The target is the bacterial RNA-binding protein Hfq.

Target sequence: MQDPFLNTLRREKVPVTVFLVNGIKLQGVITSFDNYCLLLKNSVTQLVFKHAISTVMPSRNIHTGDEHHRDERPAPRSESSAPKDKE

Starting nanobody, numbered sequentially along its chain: DVQLVESGGGSVQAGGSLRLSCAASGKTSSLYVMGWFRQAPGKEREGVAAGTRSGRVTYYADSVKGRFTVSLDNAENTVYLQMNSLKPEDTALYYCAAFSPGSKGTVFEEGADYWGQGTQVTVSS

Structure prediction before any mutation:
Amino acid sequence: MQDPFLNTLRREKVPVTVFLVNGIKLQGVITSFDNYCLLLKNSVTQLVFKHAISTVMPSRNIHTGDEHHRDERPAPRSESSAPKDKE
Amino acid sequence: DVQLVESGGGSVQAGGSLRLSCAASGKTSSLYVMGWFRQAPGKEREGVAAGTRSGRVTYYADSVKGRFTVSLDNAENTVYLQMNSLKPEDTALYYCAAFSPGSKGTVFEEGADYWGQGTQVTVSS
């Protein structure tokens, strides 16, 4: 499971359904993860091994940074308000 | 195999602090998650806290959140539980637990792969 995909879900607090290989479904928001585990929060919090996950299905479409190189291209702004320090 | 040895239990007045330790020995390279469960008399055993070797993912039961801190020392294969602001309700036998990556599903759903003997924590009012 790709780090950019999971990081986007965590950062944007996207509700997900996590399908486990044993057929169990879990729902929540990913609050943290590392190479082997993720933490999934709803009314309860669950620590889930990634190898037990068959699919992570976001509740909405997302765009990961892996499909674009964003490091050197700031998001365009069609309308800007001046910062109050630099008006 | 893996053996877990707990220490640090004891008696303390409400509001006090204790630090539990659990050292793992044996084939510890397969262990990624270590943590703590507790069982009070007449109650079911419950998960208390767990952490991963990276330190980036930690779990806490709601009843201990903000008062307990779990941490892992990877060099010593040791998990700690710092227990602050202890309450009489925290009185229980505390078990160290360890989980390998071969576990299926959630850490607490399947139970632990390895268990310690337990260490008693008693909090008096």

All structures and binding outcomes here are computed predictions, and none has been measured.

## Candidate 1: position 54

Alanine in place of Ser54, in the binder's CDR2, is predicted to impair binding severely. The serine hydrogen-bonds to Asp34 in a target loop, and without it no reliable complex emerges. Alanine lacks only the hydroxyl, which suggests that this bond helps anchor the nanobody. The starting design remains the parent, the best design so far.

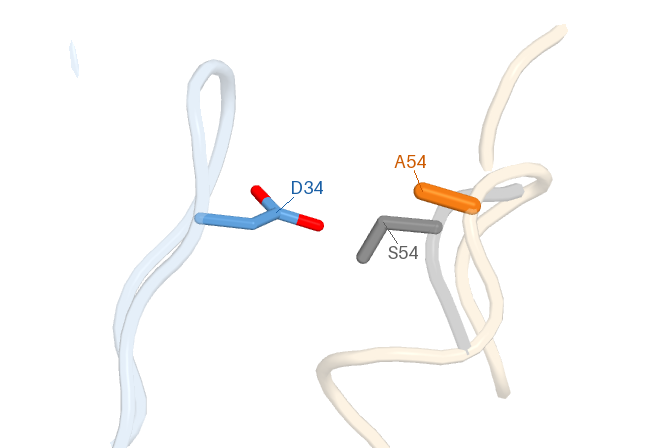
Alanine (new, orange) in place of Ser54 (old, gray), with the target's Asp34 (blue). These views use one predicted model apiece and draw its polar contacts as dashes; only those that persist from model to model count as bonds in the text.

## Candidate 2: position 58

Lysine in place of Thr58, also in CDR2, is predicted to improve binding. Either residue only grazes the target's Leu39, so the contacts do not explain the gain. Lys58 is carried forward in the new parent.

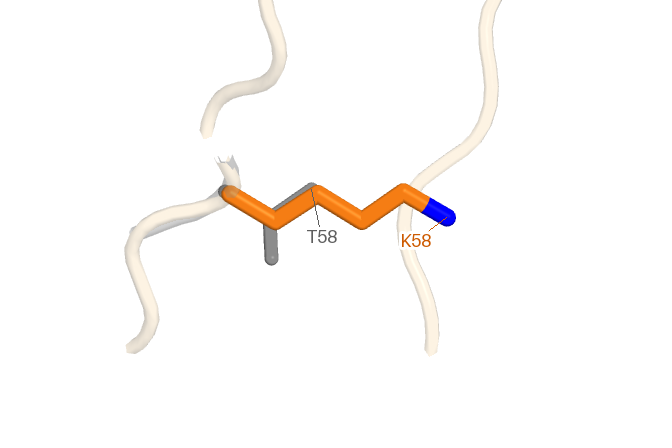
Lysine in place of Thr58, with no target residue near enough to draw.

## Candidate 3: positions 32 and 52

With tryptophan in place of Tyr32 in CDR1 and isoleucine in place of Thr52 in CDR2, predicted binding is greatly reduced. Both original residues hydrogen-bond to the target's Asp34 and touch its Cys37, whereas the candidate cannot be placed with confidence. Lost hydroxyls or added bulk could be responsible, and neither change is kept.

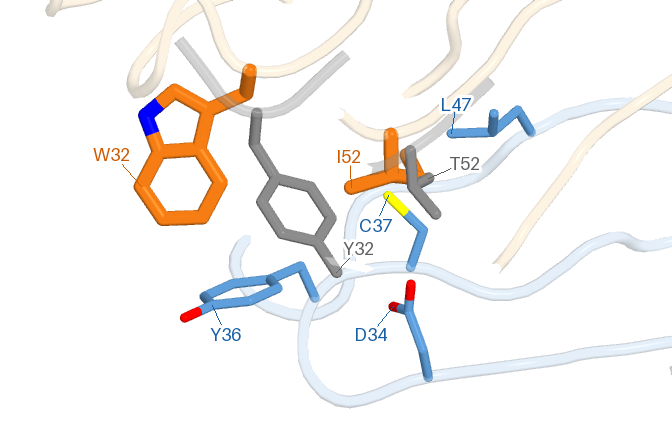
Tryptophan in place of Tyr32 and isoleucine in place of Thr52, with Hfq's Asp34, Tyr36, Cys37 and Leu47.

## Candidate 4: position 104

Arginine in place of Lys104, in CDR3, leaves predicted binding essentially unchanged. Arginine preserves the positive charge and the contact with the target's Phe49. A backbone hydrogen bond to Hfq's His51 disappears, while the binder's Val57 reaches Hfq's Leu47. The parent keeps lysine.

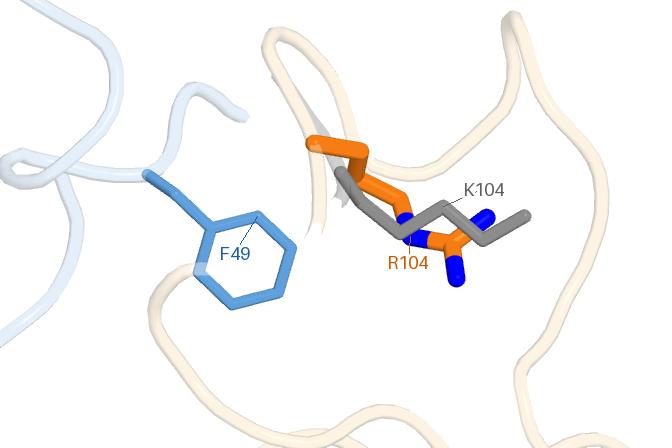
Arginine in place of Lys104, with the target's Phe49.

## Candidate 5: positions 33 and 59

Leucine in place of both Val33 in CDR1 and Tyr59 in CDR2 has a negative predicted effect. Leu33 still meets the target's Leu47 and Phe49, and Leu59 touches its Leu39 and Leu47 as well as Thr45. However, the binder's Tyr32 loses its hold on Hfq's Asp34 and Cys37, which may outweigh the added hydrophobic contact. The parent stands.

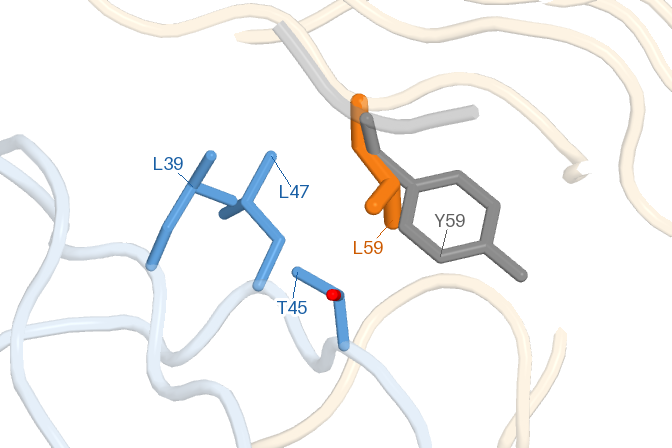
Leucine in place of Tyr59, with the target's Leu39, Thr45 and Leu47.

## Candidate 6: positions 56 and 57

With tyrosine in place of Arg56 and proline in place of Val57, both in CDR2, the candidate is expected to be a much weaker binder. Proline retains valine's contacts, but tyrosine only brushes the target's Asp34, against which arginine rests. The binder's Pro101 also loses its backbone hydrogen bond to Hfq's His51. Removing a positive charge near an aspartate may be costly, as may constraining the loop. Both changes are dropped.

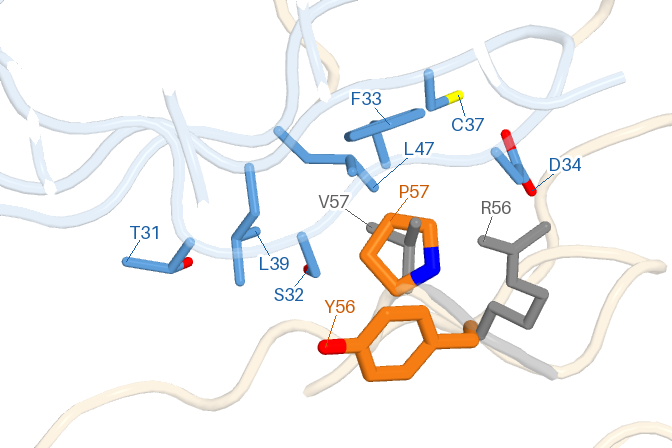
Tyrosine in place of Arg56 and proline in place of Val57, with target residues including Ser32, Phe33 and Asp34.

## Candidate 7: positions 32 and 105

With phenylalanine in place of Tyr32 in CDR1 and arginine in place of Gly105 in CDR3, predicted binding is improved. Phenylalanine gives up the target's Asp34, keeps its Tyr36 and Cys37, and gains its Phe49 and His51. Arg105 lies against that same Phe49 and makes a backbone hydrogen bond to His51.

The backbone pairing between CDR3 and the target strand shifts by a residue: Hfq's Phe49 now pairs with binder position 106 instead of 105, and its Leu47 with 108 instead of 107. This register may fit better, though neither change can be credited alone. Both enter the parent.

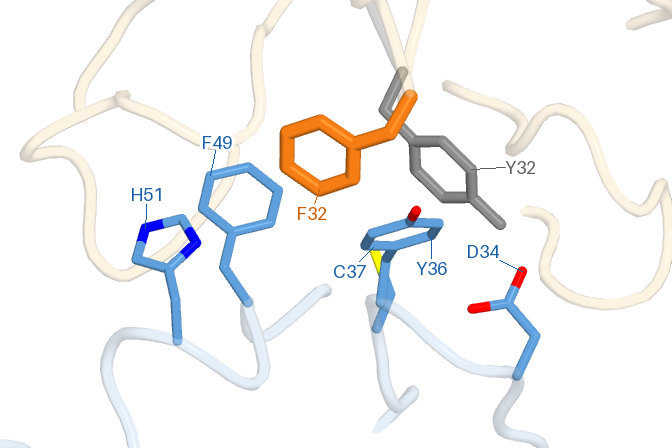
Phenylalanine in place of Tyr32, with the target's Asp34, Tyr36, Cys37, Phe49 and His51.

## Candidate 8: position 108

Tyrosine in place of Phe108, in CDR3, scores about level with the parent. Both residues rest against the target's Leu47 and pair with its backbone. The extra hydroxyl appears to add nothing, and phenylalanine stays.

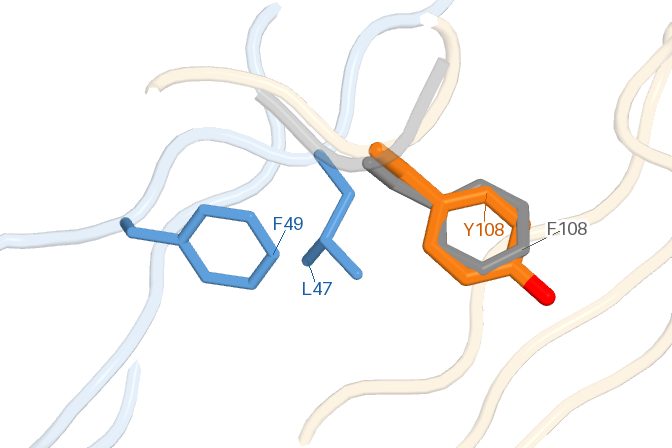
Tyrosine in place of Phe108, with the target's Leu47 and Phe49.

## Candidate 9: positions 32 and 99

Tyrosine in place of Phe32 in CDR1, together with asparagine in place of Phe99 in CDR3, has a positive predicted effect. The restored tyrosine leaves the target's Phe49 and His51 and regains its hydrogen bond to Asp34. Asn99, though smaller and more polar than phenylalanine, still touches Hfq's Phe49. The binder's Ser103 now meets that ring too, and its Pro101 reaches Hfq's Tyr36.

A smaller residue at 99 may let CDR3 settle closer, but its contribution cannot be separated from the tyrosine's. Both changes are carried forward.

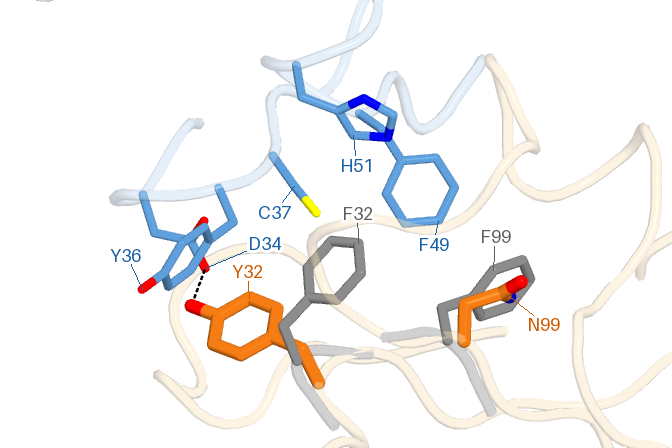
Tyrosine in place of Phe32 and asparagine in place of Phe99, with target residues including Asp34, Tyr36 and Phe49.

## Candidate 10: position 52

Histidine in place of Thr52, in CDR2, is predicted to impair binding. Threonine bonds to the target's Asp34 and touches its Cys37, while histidine meets its Tyr36 instead. Binder residues 56 and 57 gain backbone hydrogen bonds to the aspartate, but the binder's Tyr32 loses its own. The ring probably disrupts an arrangement suited to a small hydroxyl side chain, and threonine stays.

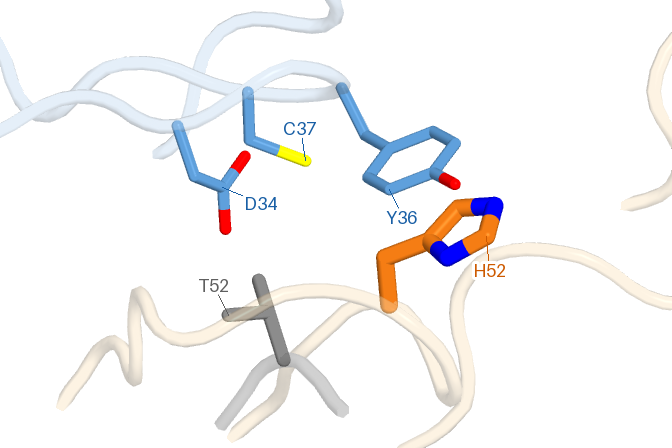
Histidine in place of Thr52, with the target's Asp34, Tyr36 and Cys37.

## Candidate 11: position 32

Leucine in place of Tyr32, in CDR1, scores below the parent. It keeps contact with the target's Tyr36 but loses Cys37 and the hydrogen bond to Asp34. Leucine seems to offer neither tyrosine's hydroxyl nor the broad aromatic contact of phenylalanine. Tyrosine is retained.

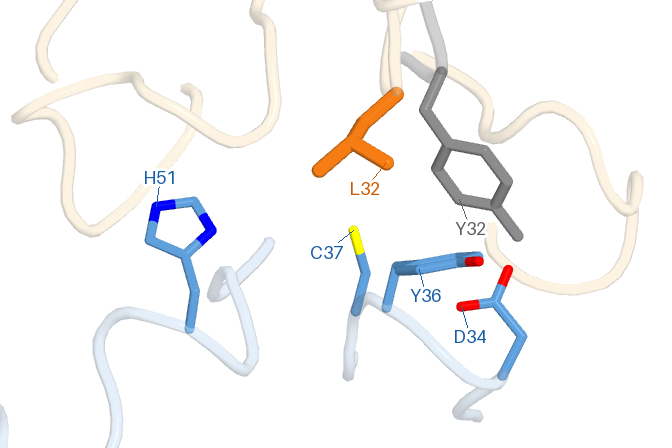
Leucine in place of Tyr32, with the target's Asp34, Tyr36, Cys37 and His51.

## Candidate 12: positions 54 and 99

Threonine in place of Ser54 in CDR2 and phenylalanine in place of Asn99 in CDR3 sharply reduce predicted binding. Each keeps its target partner, Asp34 and Phe49 respectively. Yet the binder's Tyr32 parts from Hfq's Asp34, and its Pro101 from Hfq's Tyr36. Extra bulk at either position may displace these neighbours, and the parent stands.

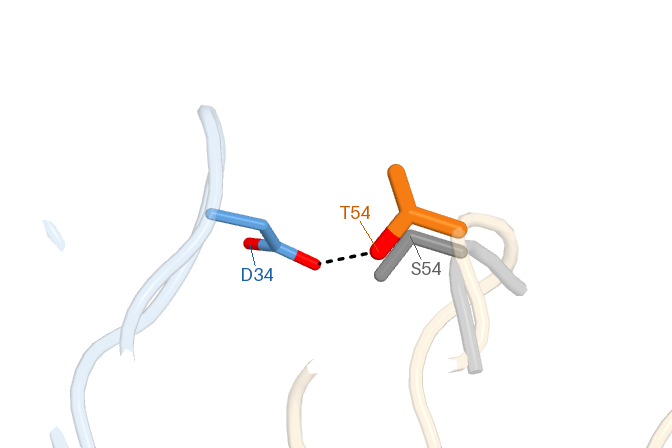
Threonine in place of Ser54, with the target's Asp34.

## Candidate 13: position 103

Aspartate in place of Ser103, in CDR3, is expected to give a weaker binder. The backbone hydrogen bond to the target's His51 survives, but contact with its Phe49 is lost, as is the bond from the binder's Tyr32 to Hfq's Asp34. A carboxylate is plausibly a poor neighbour for the nonpolar ring. Serine stays.

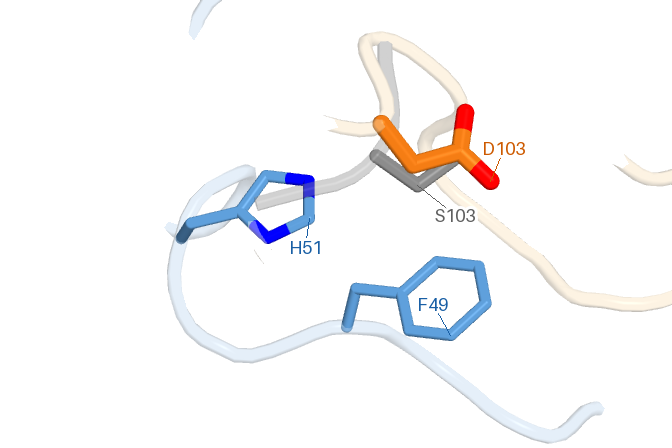
Aspartate in place of Ser103, with the target's Phe49 and His51.

## Candidate 14: positions 32 and 57

For phenylalanine in place of Tyr32 in CDR1 with asparagine in place of Val57 in CDR2, the predicted effect is strongly negative. Phenylalanine again trades the target's Asp34 for its Phe49 and His51. Asparagine hydrogen-bonds to Hfq's Ser32, Asp34 and Cys37 backbone, but abandons valine's contacts with its Leu39 and Leu47.

Since Phe32 is tolerated in candidate 7, suspicion falls on Asn57, whose polar bonds may not repay the lost hydrophobic packing. That remains an inference, and neither change is kept.

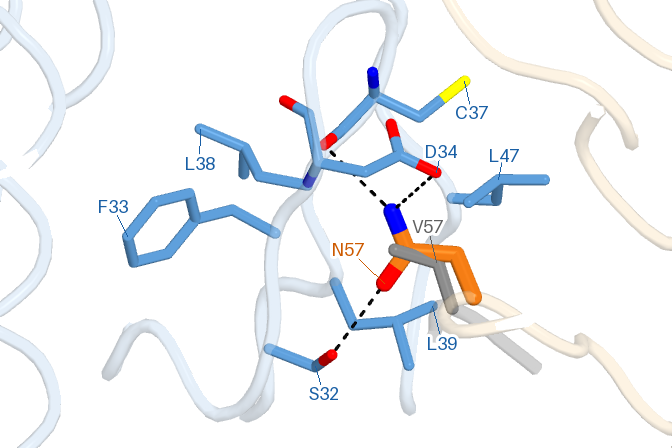
Asparagine in place of Val57, with target residues including Ser32, Asp34, Cys37, Leu39 and Leu47.

## Candidate 15: position 106

With serine in place of Thr106, in CDR3, predicted binding is about the same. Contacts with the target's Leu20 and Ala52 go, while the backbone pairing with its Phe49 persists. The main chain apparently matters more here than the methyl group. The parent keeps threonine.

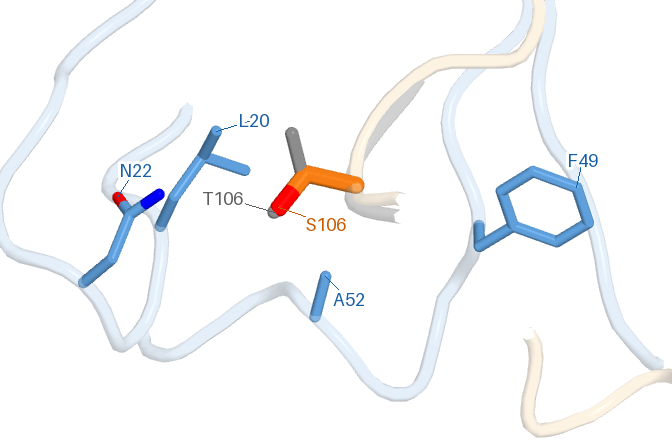
Serine in place of Thr106, with the target's Leu20, Asn22, Phe49 and Ala52.

## Candidate 16: position 101

Alanine in place of Pro101, in CDR3, has a roughly neutral predicted effect. Alanine touches the target's Tyr36 as proline does, so the rigid ring seems dispensable. The binder's Ser103 loses its backbone bond to Hfq's His51 without evident cost. Proline is retained.

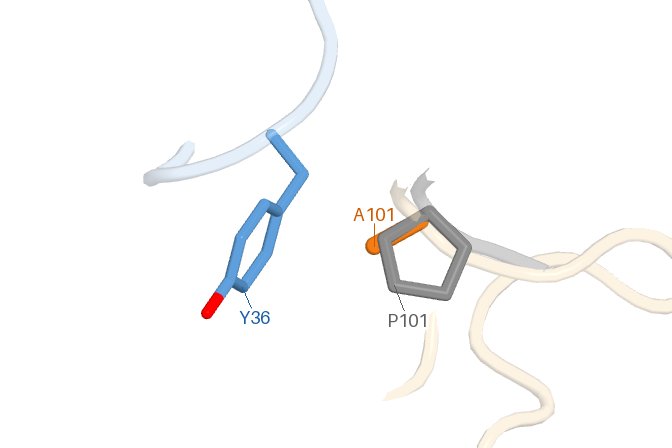
Alanine in place of Pro101, with the target's Tyr36.

## Candidate 17: positions 100 and 108

Arginine in place of Ser100 and glycine in place of Phe108, both in CDR3, are predicted to impair binding greatly. Position 100 only skims the target's Phe49 either way. Glycine loses both the packing and the backbone bond with Hfq's Leu47, and the binder's Thr106 no longer pairs with Hfq's Phe49. A flexible glycine may loosen the paired strand, although arginine could contribute. Both are discarded.

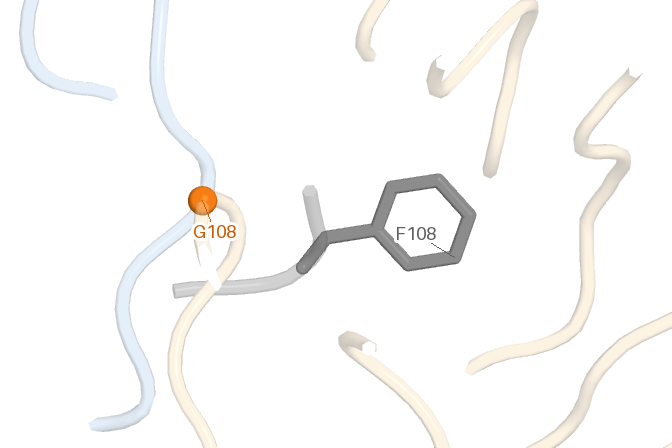
Glycine in place of Phe108, with the old binder overlaid on the new pose and no target residue near enough to draw.

## Candidate 18: positions 50 and 103

With leucine in place of Ala50 in CDR2 and valine in place of Ser103 in CDR3, the candidate scores far below the parent. Position 50 stays at the fringe of the target's Leu47, while valine loses serine's contact with Hfq's Phe49 and backbone bond to its His51. The binder's Tyr32 and Thr52 also leave Hfq's Cys37. Either larger side chain might disturb the fit, and the parent stands.

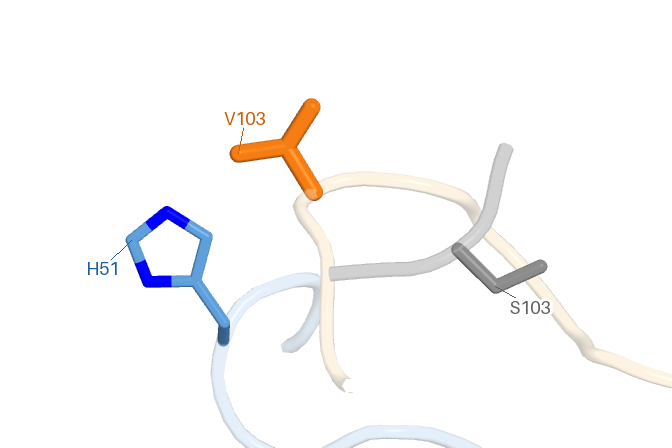
Valine in place of Ser103, with the target's His51 and the old binder overlaid on the new pose.

## Candidate 19: positions 52 and 106

Aspartate in place of Thr52 in CDR2 and isoleucine in place of Thr106 in CDR3 are expected to give a far weaker binder. Isoleucine keeps threonine's contacts and adds the target's Asn22. Asp52 replaces a hydrogen bond to Hfq's Asp34 with a nearby negative charge, and the binder's Tyr32 loses its bond there too. Repulsion is the likelier cause, though it is not tested alone. Neither change is kept.

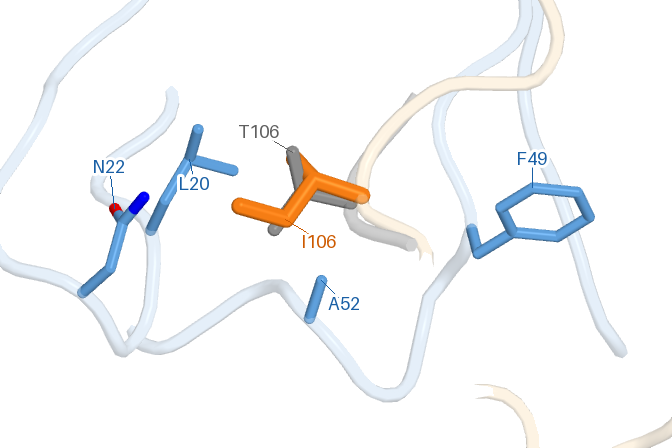
Isoleucine in place of Thr106, with the target's Leu20, Asn22, Phe49 and Ala52.

## The resulting design

Candidate 9 is the best design and is predicted to bind far better than the starting nanobody. It carries lysine in place of Thr58, asparagine in place of Phe99 and arginine in place of Gly105, with position 32 back at tyrosine.

Final sequence: DVQLVESGGGSVQAGGSLRLSCAASGKTSSLYVMGWFRQAPGKEREGVAAGTRSGRVKYYADSVKGRFTVSLDNAENTVYLQMNSLKPEDTALYYCAANSPGSKRTVFEEGADYWGQGTQVTVSS

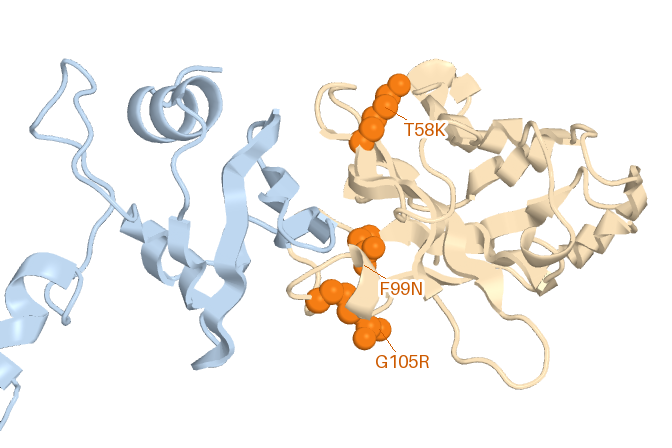
The final complex, with Hfq pale blue, the nanobody pale orange and side chains that differ from the start as orange spheres.

## What Hfq asks of a binder

Around the target's Asp34, the predictions favor hydroxyl donors: the binder's Tyr32, Thr52 and Ser54, with Arg56 alongside. Positions 52 and 54 appear to need small side chains, and position 32 an aromatic ring. Next to them, Hfq's Leu39 and Leu47 seem to prefer hydrophobic cover, supplied by the binder's Val57 and Tyr59.

Along the target strand bearing Leu47 and Phe49, the predictions favor backbone pairing with binder positions 108 and 106. Phenylalanine or tyrosine serves at 108, and threonine or serine at 106. The binder's Asn99, Ser103 and Arg105 gather around Hfq's Phe49, although the individual worth of Asn99 and Arg105 is unresolved. Lysine is favored at binder position 58 for no evident structural reason.

The predictions argue against negative charge at binder positions 52 and 103, added bulk at 52, and loss of the hydroxyl at 54. Paired changes also caution against a polar residue at 57 and glycine at 108. New contacts seldom seem to pay when they disturb the hydrogen bonds to Hfq's Asp34.